# Side-chain substitutions in a minibinder against a zinc ribbon domain-containing protein

The target was a zinc ribbon domain-containing protein from Clostridia.

Target sequence: MAFDLSKITQSISIGAANAMKKTSELYEIGKINLSIQSEKREIKELEEKIGRIIYKSYKNKLKKDNLDKFSTDPGEKIIKLCRKIDKHLETIKALNEDIEKIKYSRSCNSCGVELPDGSLTCPYCKEYEED

Starting binder sequence: SPLDRRLAELDRQIAEVTRQLDEEMAAAEAADEVSEERLRIIVSLAKQGFDLAQQYFATKRRRDQ

Predicted complex (target, then binder):
Amino acid sequence: MAFDLSKITQSISIGAANAMKKTSELYEIGKINLSIQSEKREIKELEEKIGRIIYKSYKNKLKKDNLDKFSTDPGEKIIKLCRKIDKHLETIKALNEDIEKIKYSRSCNSCGVELPDGSLTCPYCKEYEED
Amino acid sequence: SPLDRRLAELDRQIAEVTRQLDEEMAAAEAADEVSEERLRIIVSLAKQGFDLAQQYFATKRRRDQ
């Protein structure tokens, strides 16, 4: 009886609903991945800057024939750059956690709407188990 | 009916965008590293697909009134 209307609706909804769920997840995960790539570029630039500072220090010691006193102890400038890298790494960690949340979120099979945590029924589809 | 014809057109467009997304996702999975260019393509296709799906449900709601 209502099953015929449900099957017709499910057929049409499965196509568009599946697309909505799939595209919504890909859109959000894709944007987050673009943000992660941006963070990685910032880290690479900071690492290159640290490397240039160290090499310049090495060359200055070599030029003055003072290489025996060359030290790899981090200066305040290098420590500041390292702290910036740590901040970017923390951002990447948070972004990866956001991806994991999306991957494990529950969605209604009929309409693709994200279900609240612990919910067994979709509030928008009036799907309800008796008992 | 005009709304049925529009729903069929939207369904075809959604299928095509989904197909393109599947191709891009397969290429990304096969690659050792996913390029930023590929990520931007995936994001663009995903937005298109989401917008089309929203139009589908809006049109379906109007037809069913």

All structures and binding changes described here were computed from models of the interface, not measured.

## Small side chains and the ends of the interface

The first mutant combined I14N and A46T, and computed binding fell sharply from the starting design. On the binder's first helix, I14 had rested against target A16, while A46, on the second, had fitted among target T23, L26 and Y27. Asparagine may have spoiled a nonpolar contact, or branched threonine may have crowded a space suited to alanine.

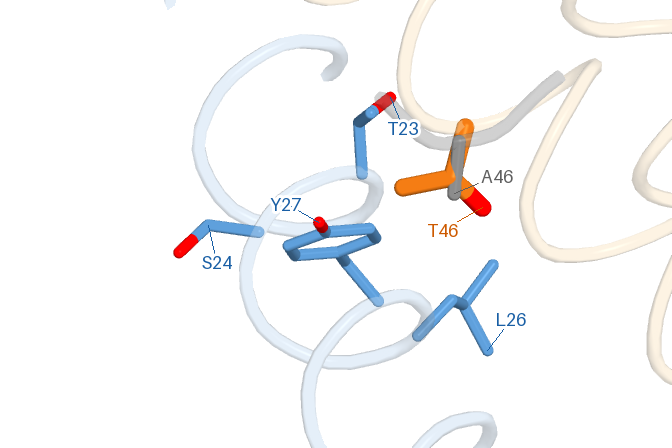
A46T is shown beside target T23, S24, L26 and Y27, with the old side chain gray, the new one orange and the target's residues blue. Each close-up shows one of several predicted models, with close polar atoms joined by dashes; the discussion ignores those that don't recur across predictions.

With E36D and L39Q, the modelled interaction became much weaker. Near the start of the second helix, binder E36 had formed a salt bridge with target R41, and L39 had leaned on target N33 and L34. Aspartate keeps the charge but shortens the reach, and glutamine puts an amide in place of a hydrophobic tip. Either could have mattered, but the mutant had no reliable predicted placement from which to read new contacts.

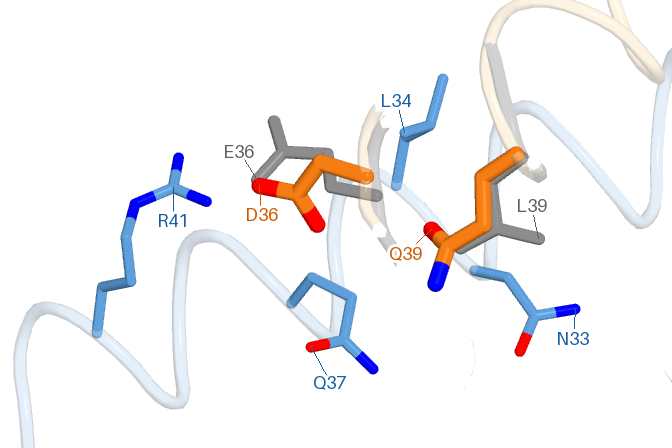
L39Q and E36D are overlaid on the earlier design's pose, near target N33, L34, Q37 and R41.

The substitutions G49Q, Y56F and K60L brought a large predicted loss. Binder Y56 had lain against target I12 and A16, whereas G49 had only grazed target T23, and K60 target T9 and S13. Even a lightly engaged glycine may have no room for a side chain, although the loss of the tyrosine hydroxyl or the lysine charge could also have been responsible.

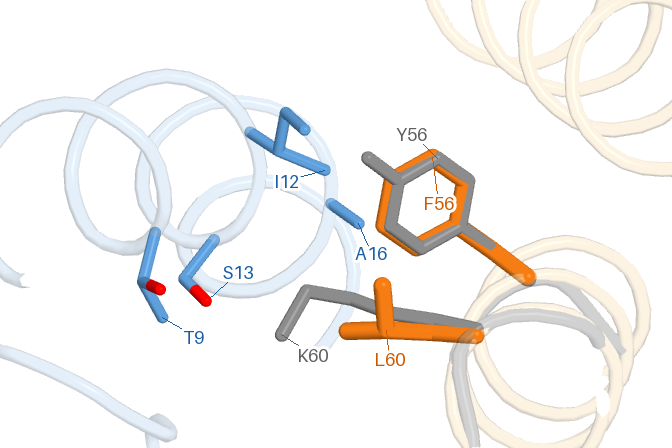
Y56F and K60L are superimposed on the earlier pose, with target T9, I12, S13 and A16.

Computed binding went far down with L39A, F57V and K60R. Binder L39 had covered target N33 and L34 toward one end of the second helix, and F57 had covered target A16, A17 and M20 toward the other. Shrinking both probably removed useful hydrophobic surface, while arginine preserved the charge at peripheral position 60.

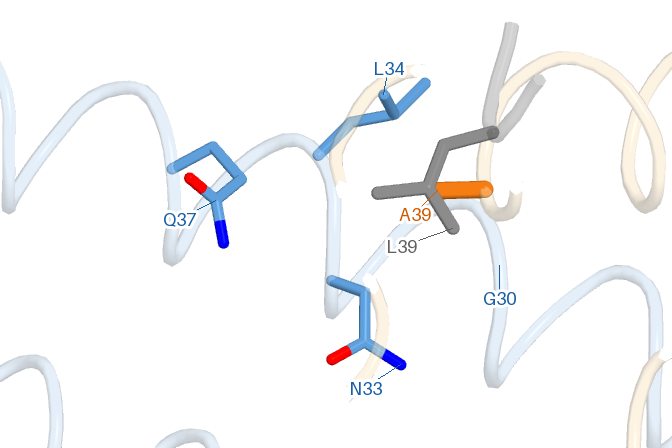
L39A appears with target G30, N33, L34 and Q37.

## Nonpolar contacts along both helices

For M25H, A53P and Y56L, the predicted effect was strongly negative. Binder M25 had touched target L26, A53 had met target M20, and Y56 had reached target I12 and A16. Proline lacks the backbone NH that a helix uses for hydrogen bonding, which made it a plausible cause, but its effect was not separated from the others.

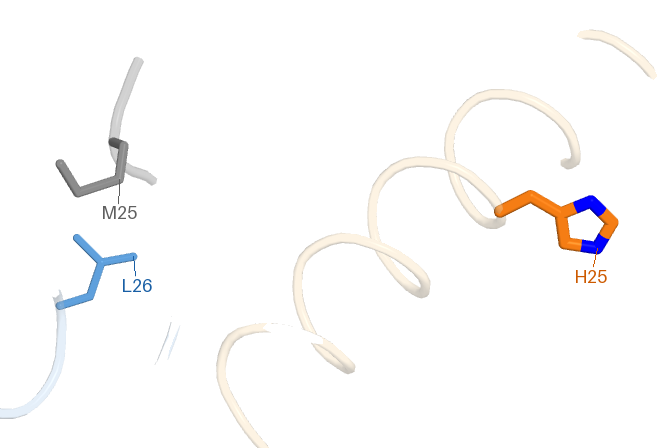
M25H is laid over the earlier pose beside target L26.

Pairing I14Q with M25R weakened the modelled interaction greatly. Both first-helix positions had faced nonpolar target residues, A16 and L26 respectively. An amide and a charged group are costly to withdraw from water, and neither target side chain could have offered a hydrogen bond in return.

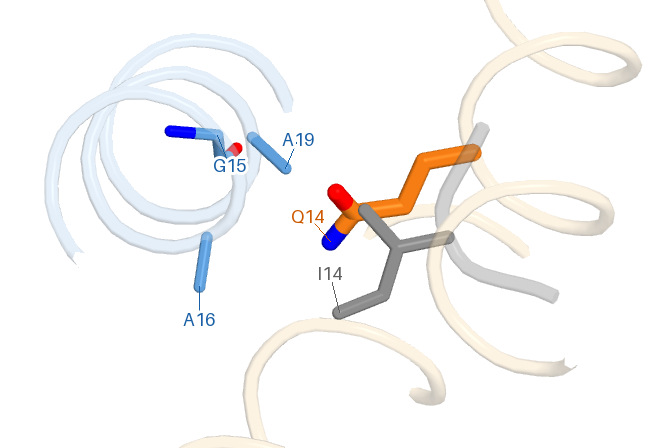
I14Q is placed on the earlier pose, with target G15, A16 and A19.

The next mutant carried Q54R and F57V and showed a large predicted loss. Binder Q54 and F57 had both contacted target M20, with the ring also extending over target A16 and A17. Valine was probably too short to span that patch, and it favors helices less, while arginine added charge beside a hydrophobic residue.

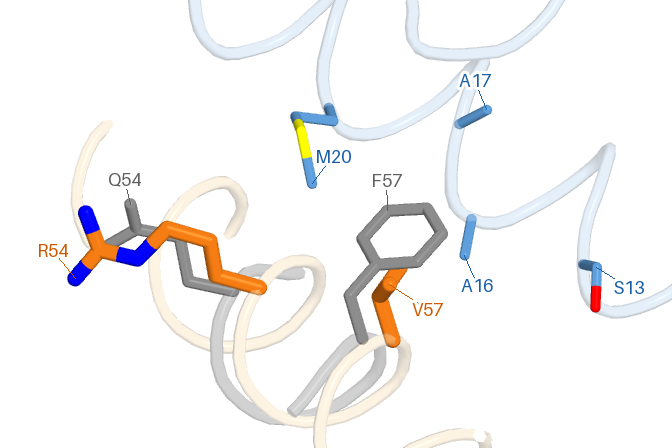
F57V and Q54R are drawn with target S13, A16, A17 and M20.

L21E and G49A together sent computed binding steeply down. Binder L21 had made a leucine-to-leucine contact with target L26, so glutamate may have placed a charge in a nonpolar seam. Alanine added just a methyl group near target T23, though even that could have mattered between closely spaced helices.

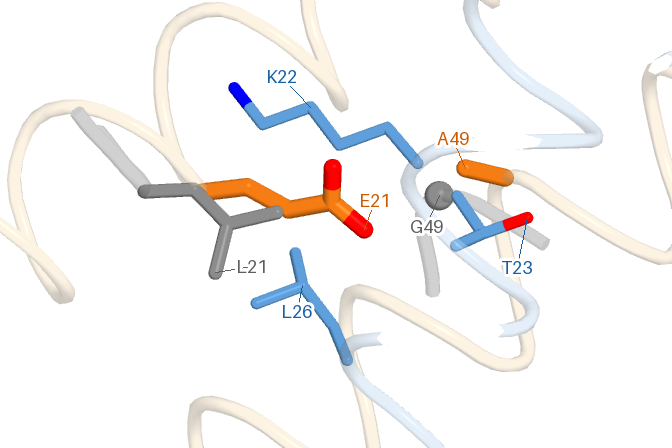
L21E and G49A are shown near target K22, T23 and L26.

A much weaker modelled interaction followed from L21F and F57M. Both substitutions kept hydrophobic character, at position 21 facing target L26 and at position 57 facing target A16, A17 and M20. The result suggested that shape mattered too: a ring might not fit the leucine's space, or a flexible chain might not replace a flat ring.

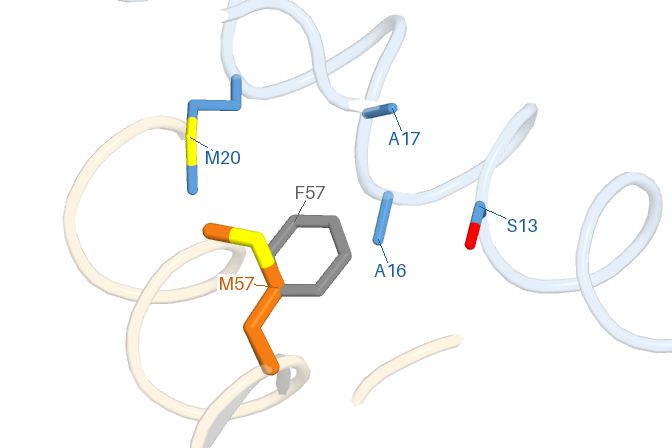
F57M is overlaid on the earlier pose beside target S13, A16, A17 and M20.

The combination of A46S, G49Y and F57S had a strongly negative predicted effect. Serines replaced the binder's methyl group near target L26 and Y27 and its ring near target M20, while tyrosine added bulk where glycine had scarcely reached target T23. Lost hydrophobic contact and crowding were both possible explanations.

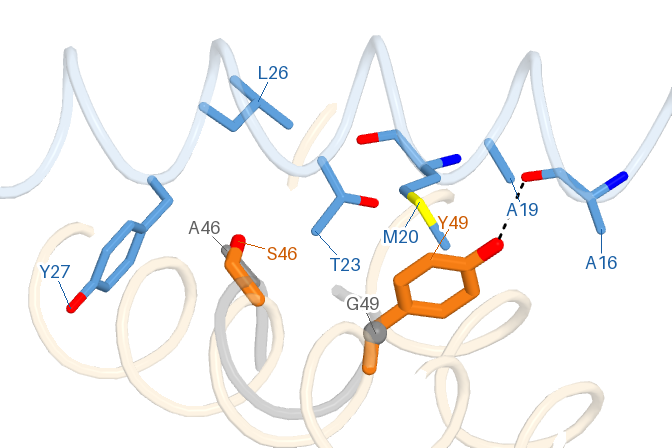
G49Y and A46S appear among target A16, A19, M20, T23, L26 and Y27.

When E36V was joined by F57D, computed binding dropped a long way. Valine could not keep the salt bridge to target R41, and aspartate offered a charge to the nonpolar target patch of A16, A17 and M20. Every replacement of binder F57 had accompanied a predicted loss, though always alongside other substitutions.

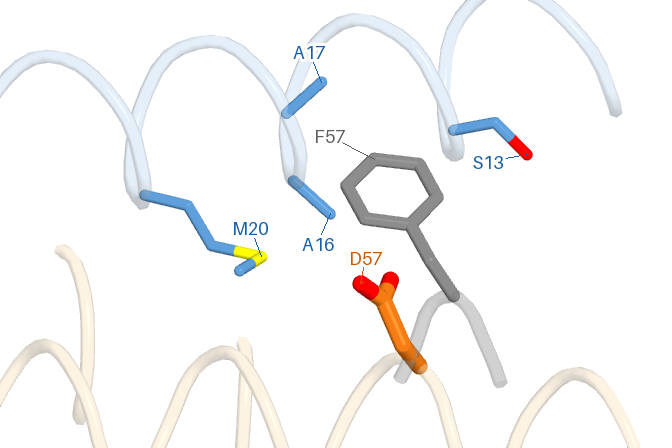
F57D is shown with target S13, A16, A17 and M20.

## The face of the second helix

I14T, L39F and A46L produced a large predicted loss. Threonine shortened the side chain facing target A16, while the other two enlarged those facing target N33 and L34 and target T23, L26 and Y27. Extra hydrophobic bulk helps only where there is space for it, and these sites may have had little.

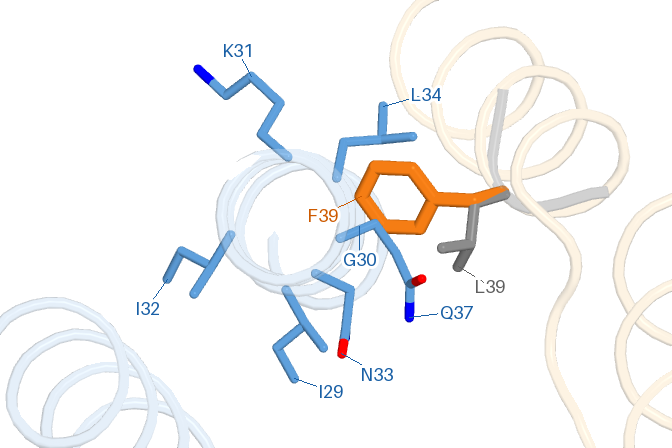
L39F is superimposed on the earlier pose, with target residues including G30, N33, L34 and Q37.

The modelled interaction was far weaker with L39K, F50Y and F57M. Binder F50 had nestled against target M20 and S24 and shared a backbone hydrogen bond with target T23. Its new hydroxyl may have lacked a partner, but the charge introduced near target L34 and the missing ring at position 57 were also candidates.

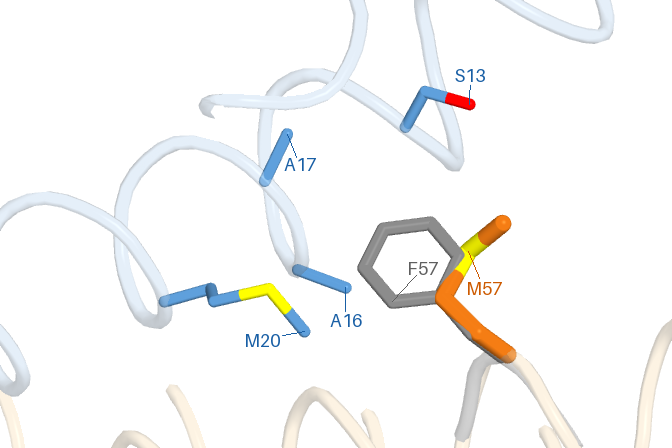
F57M is set on the earlier pose near target S13, A16, A17 and M20.

With V43I and A53T, computed binding went up, and this mutant replaced the starting design as the running best. Binder I43 kept valine's contacts with target Y27, G30 and L34 and added K31. T53 retained target M20 and also reached A19. Elsewhere, binder D11 gained contact with target I12, and loop residue V34 made a backbone hydrogen bond to target Q37. Modest enlargement seemed to fill available space while preserving existing contacts, though neither substitution could be credited alone.

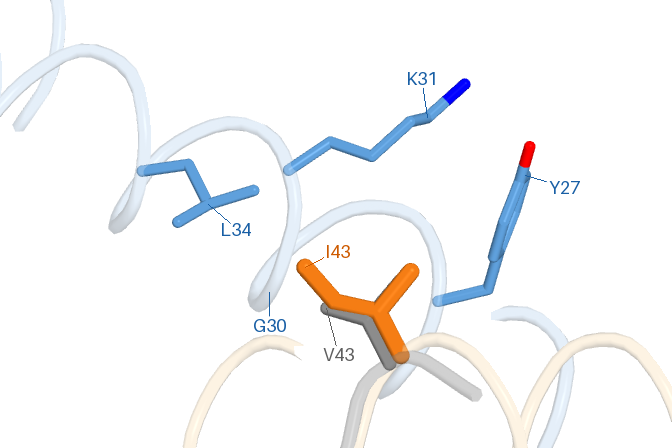
V43I is drawn with target Y27, G30, K31 and L34.

Made on the new running best, I43S, A46N and Y56K had a strongly negative predicted effect and were not carried forward. Binder I43 had spanned target Y27, G30, K31 and L34, A46 had adjoined target L26 and Y27, and Y56 had covered target A16. Polar or charged replacements probably suited these largely nonpolar contacts poorly, but no dependable model of the complex showed how.

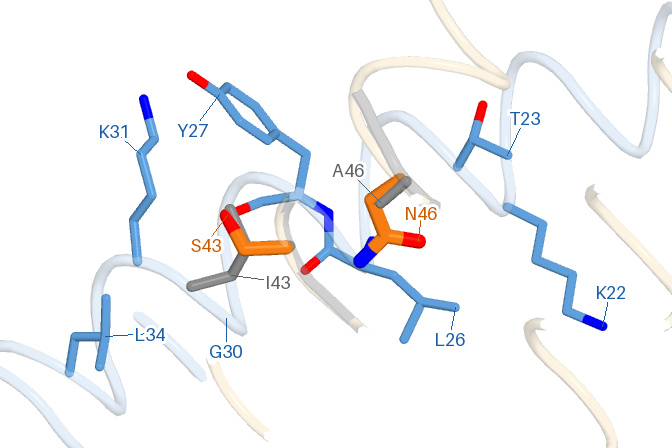
A46N and I43S are overlaid on the earlier pose, with target residues including T23, L26, Y27, G30 and L34.

## The first helix and the target's N-terminus

T18M, M25T and E29D strengthened the modelled interaction relative to the running best and were kept. Binder T18 had only brushed target A19 and K22, whereas the longer M18 settled against both and against T23. T25 held on to target L26 and added F3. Binder E29 had lacked a steady partner, but D29 contacted target M1 and F3 and hydrogen-bonded to the backbone of F3. The contact between binder D11 and target I12 was lost. The predicted gain may have come from methionine's reach, from engaging the target's N-terminal loop, or from both.

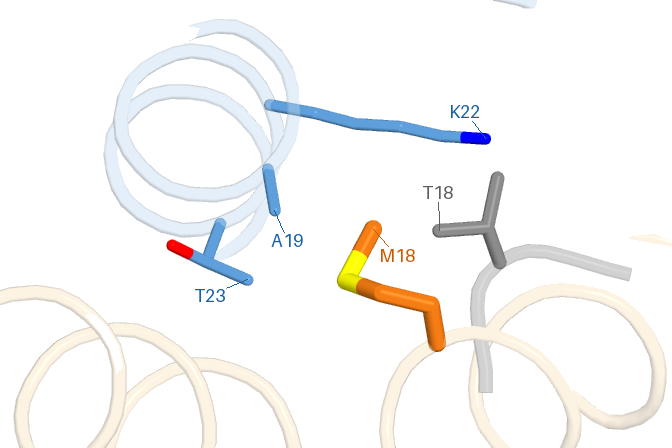
T18M is shown beside target A19, K22 and T23.

## The whole interface

This last mutant was the best overall. It carried T18M, M25T, E29D, V43I and A53T, and its computed binding was far stronger than that of the starting design.

Final binder sequence: SPLDRRLAELDRQIAEVMRQLDEETAAADAADEVSEERLRIIISLAKQGFDLTQQYFATKRRRDQ

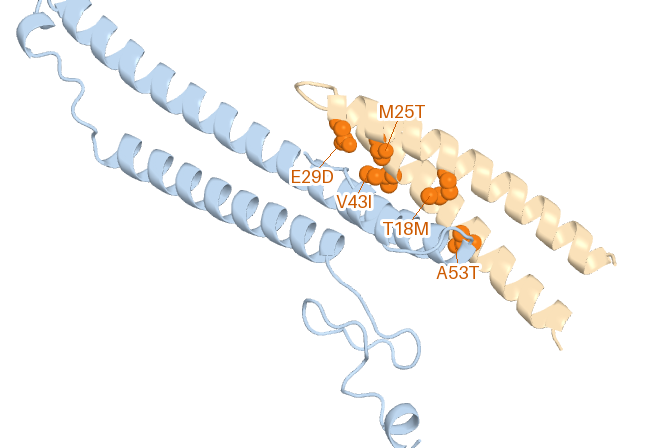
The final complex is shown with the target pale blue, the binder pale orange and the side chains that differ from the start as orange spheres.

The predictions favored a closely fitted, mostly hydrophobic stripe on the binder's second helix: aliphatic L39 and I43 around target L34, small A46 against target L26 and Y27, aromatic F50 and F57 with compact T53 around target M20, and Y56 over target A16. On the first helix, they favored long, flexible M18 near target A19 and nonpolar L21 against target L26, with the shorter T25 and D29 meeting target F3. Acidic binder residues D22 and E36 supplied salt bridges to target K22 and R41.

The modelled losses argued against adding charge to the nonpolar contacts, removing the ring at binder position 57, enlarging A46 or G49, and putting proline inside a helix. Since every mutant combined substitutions, these preferences remained inferences about the individual positions.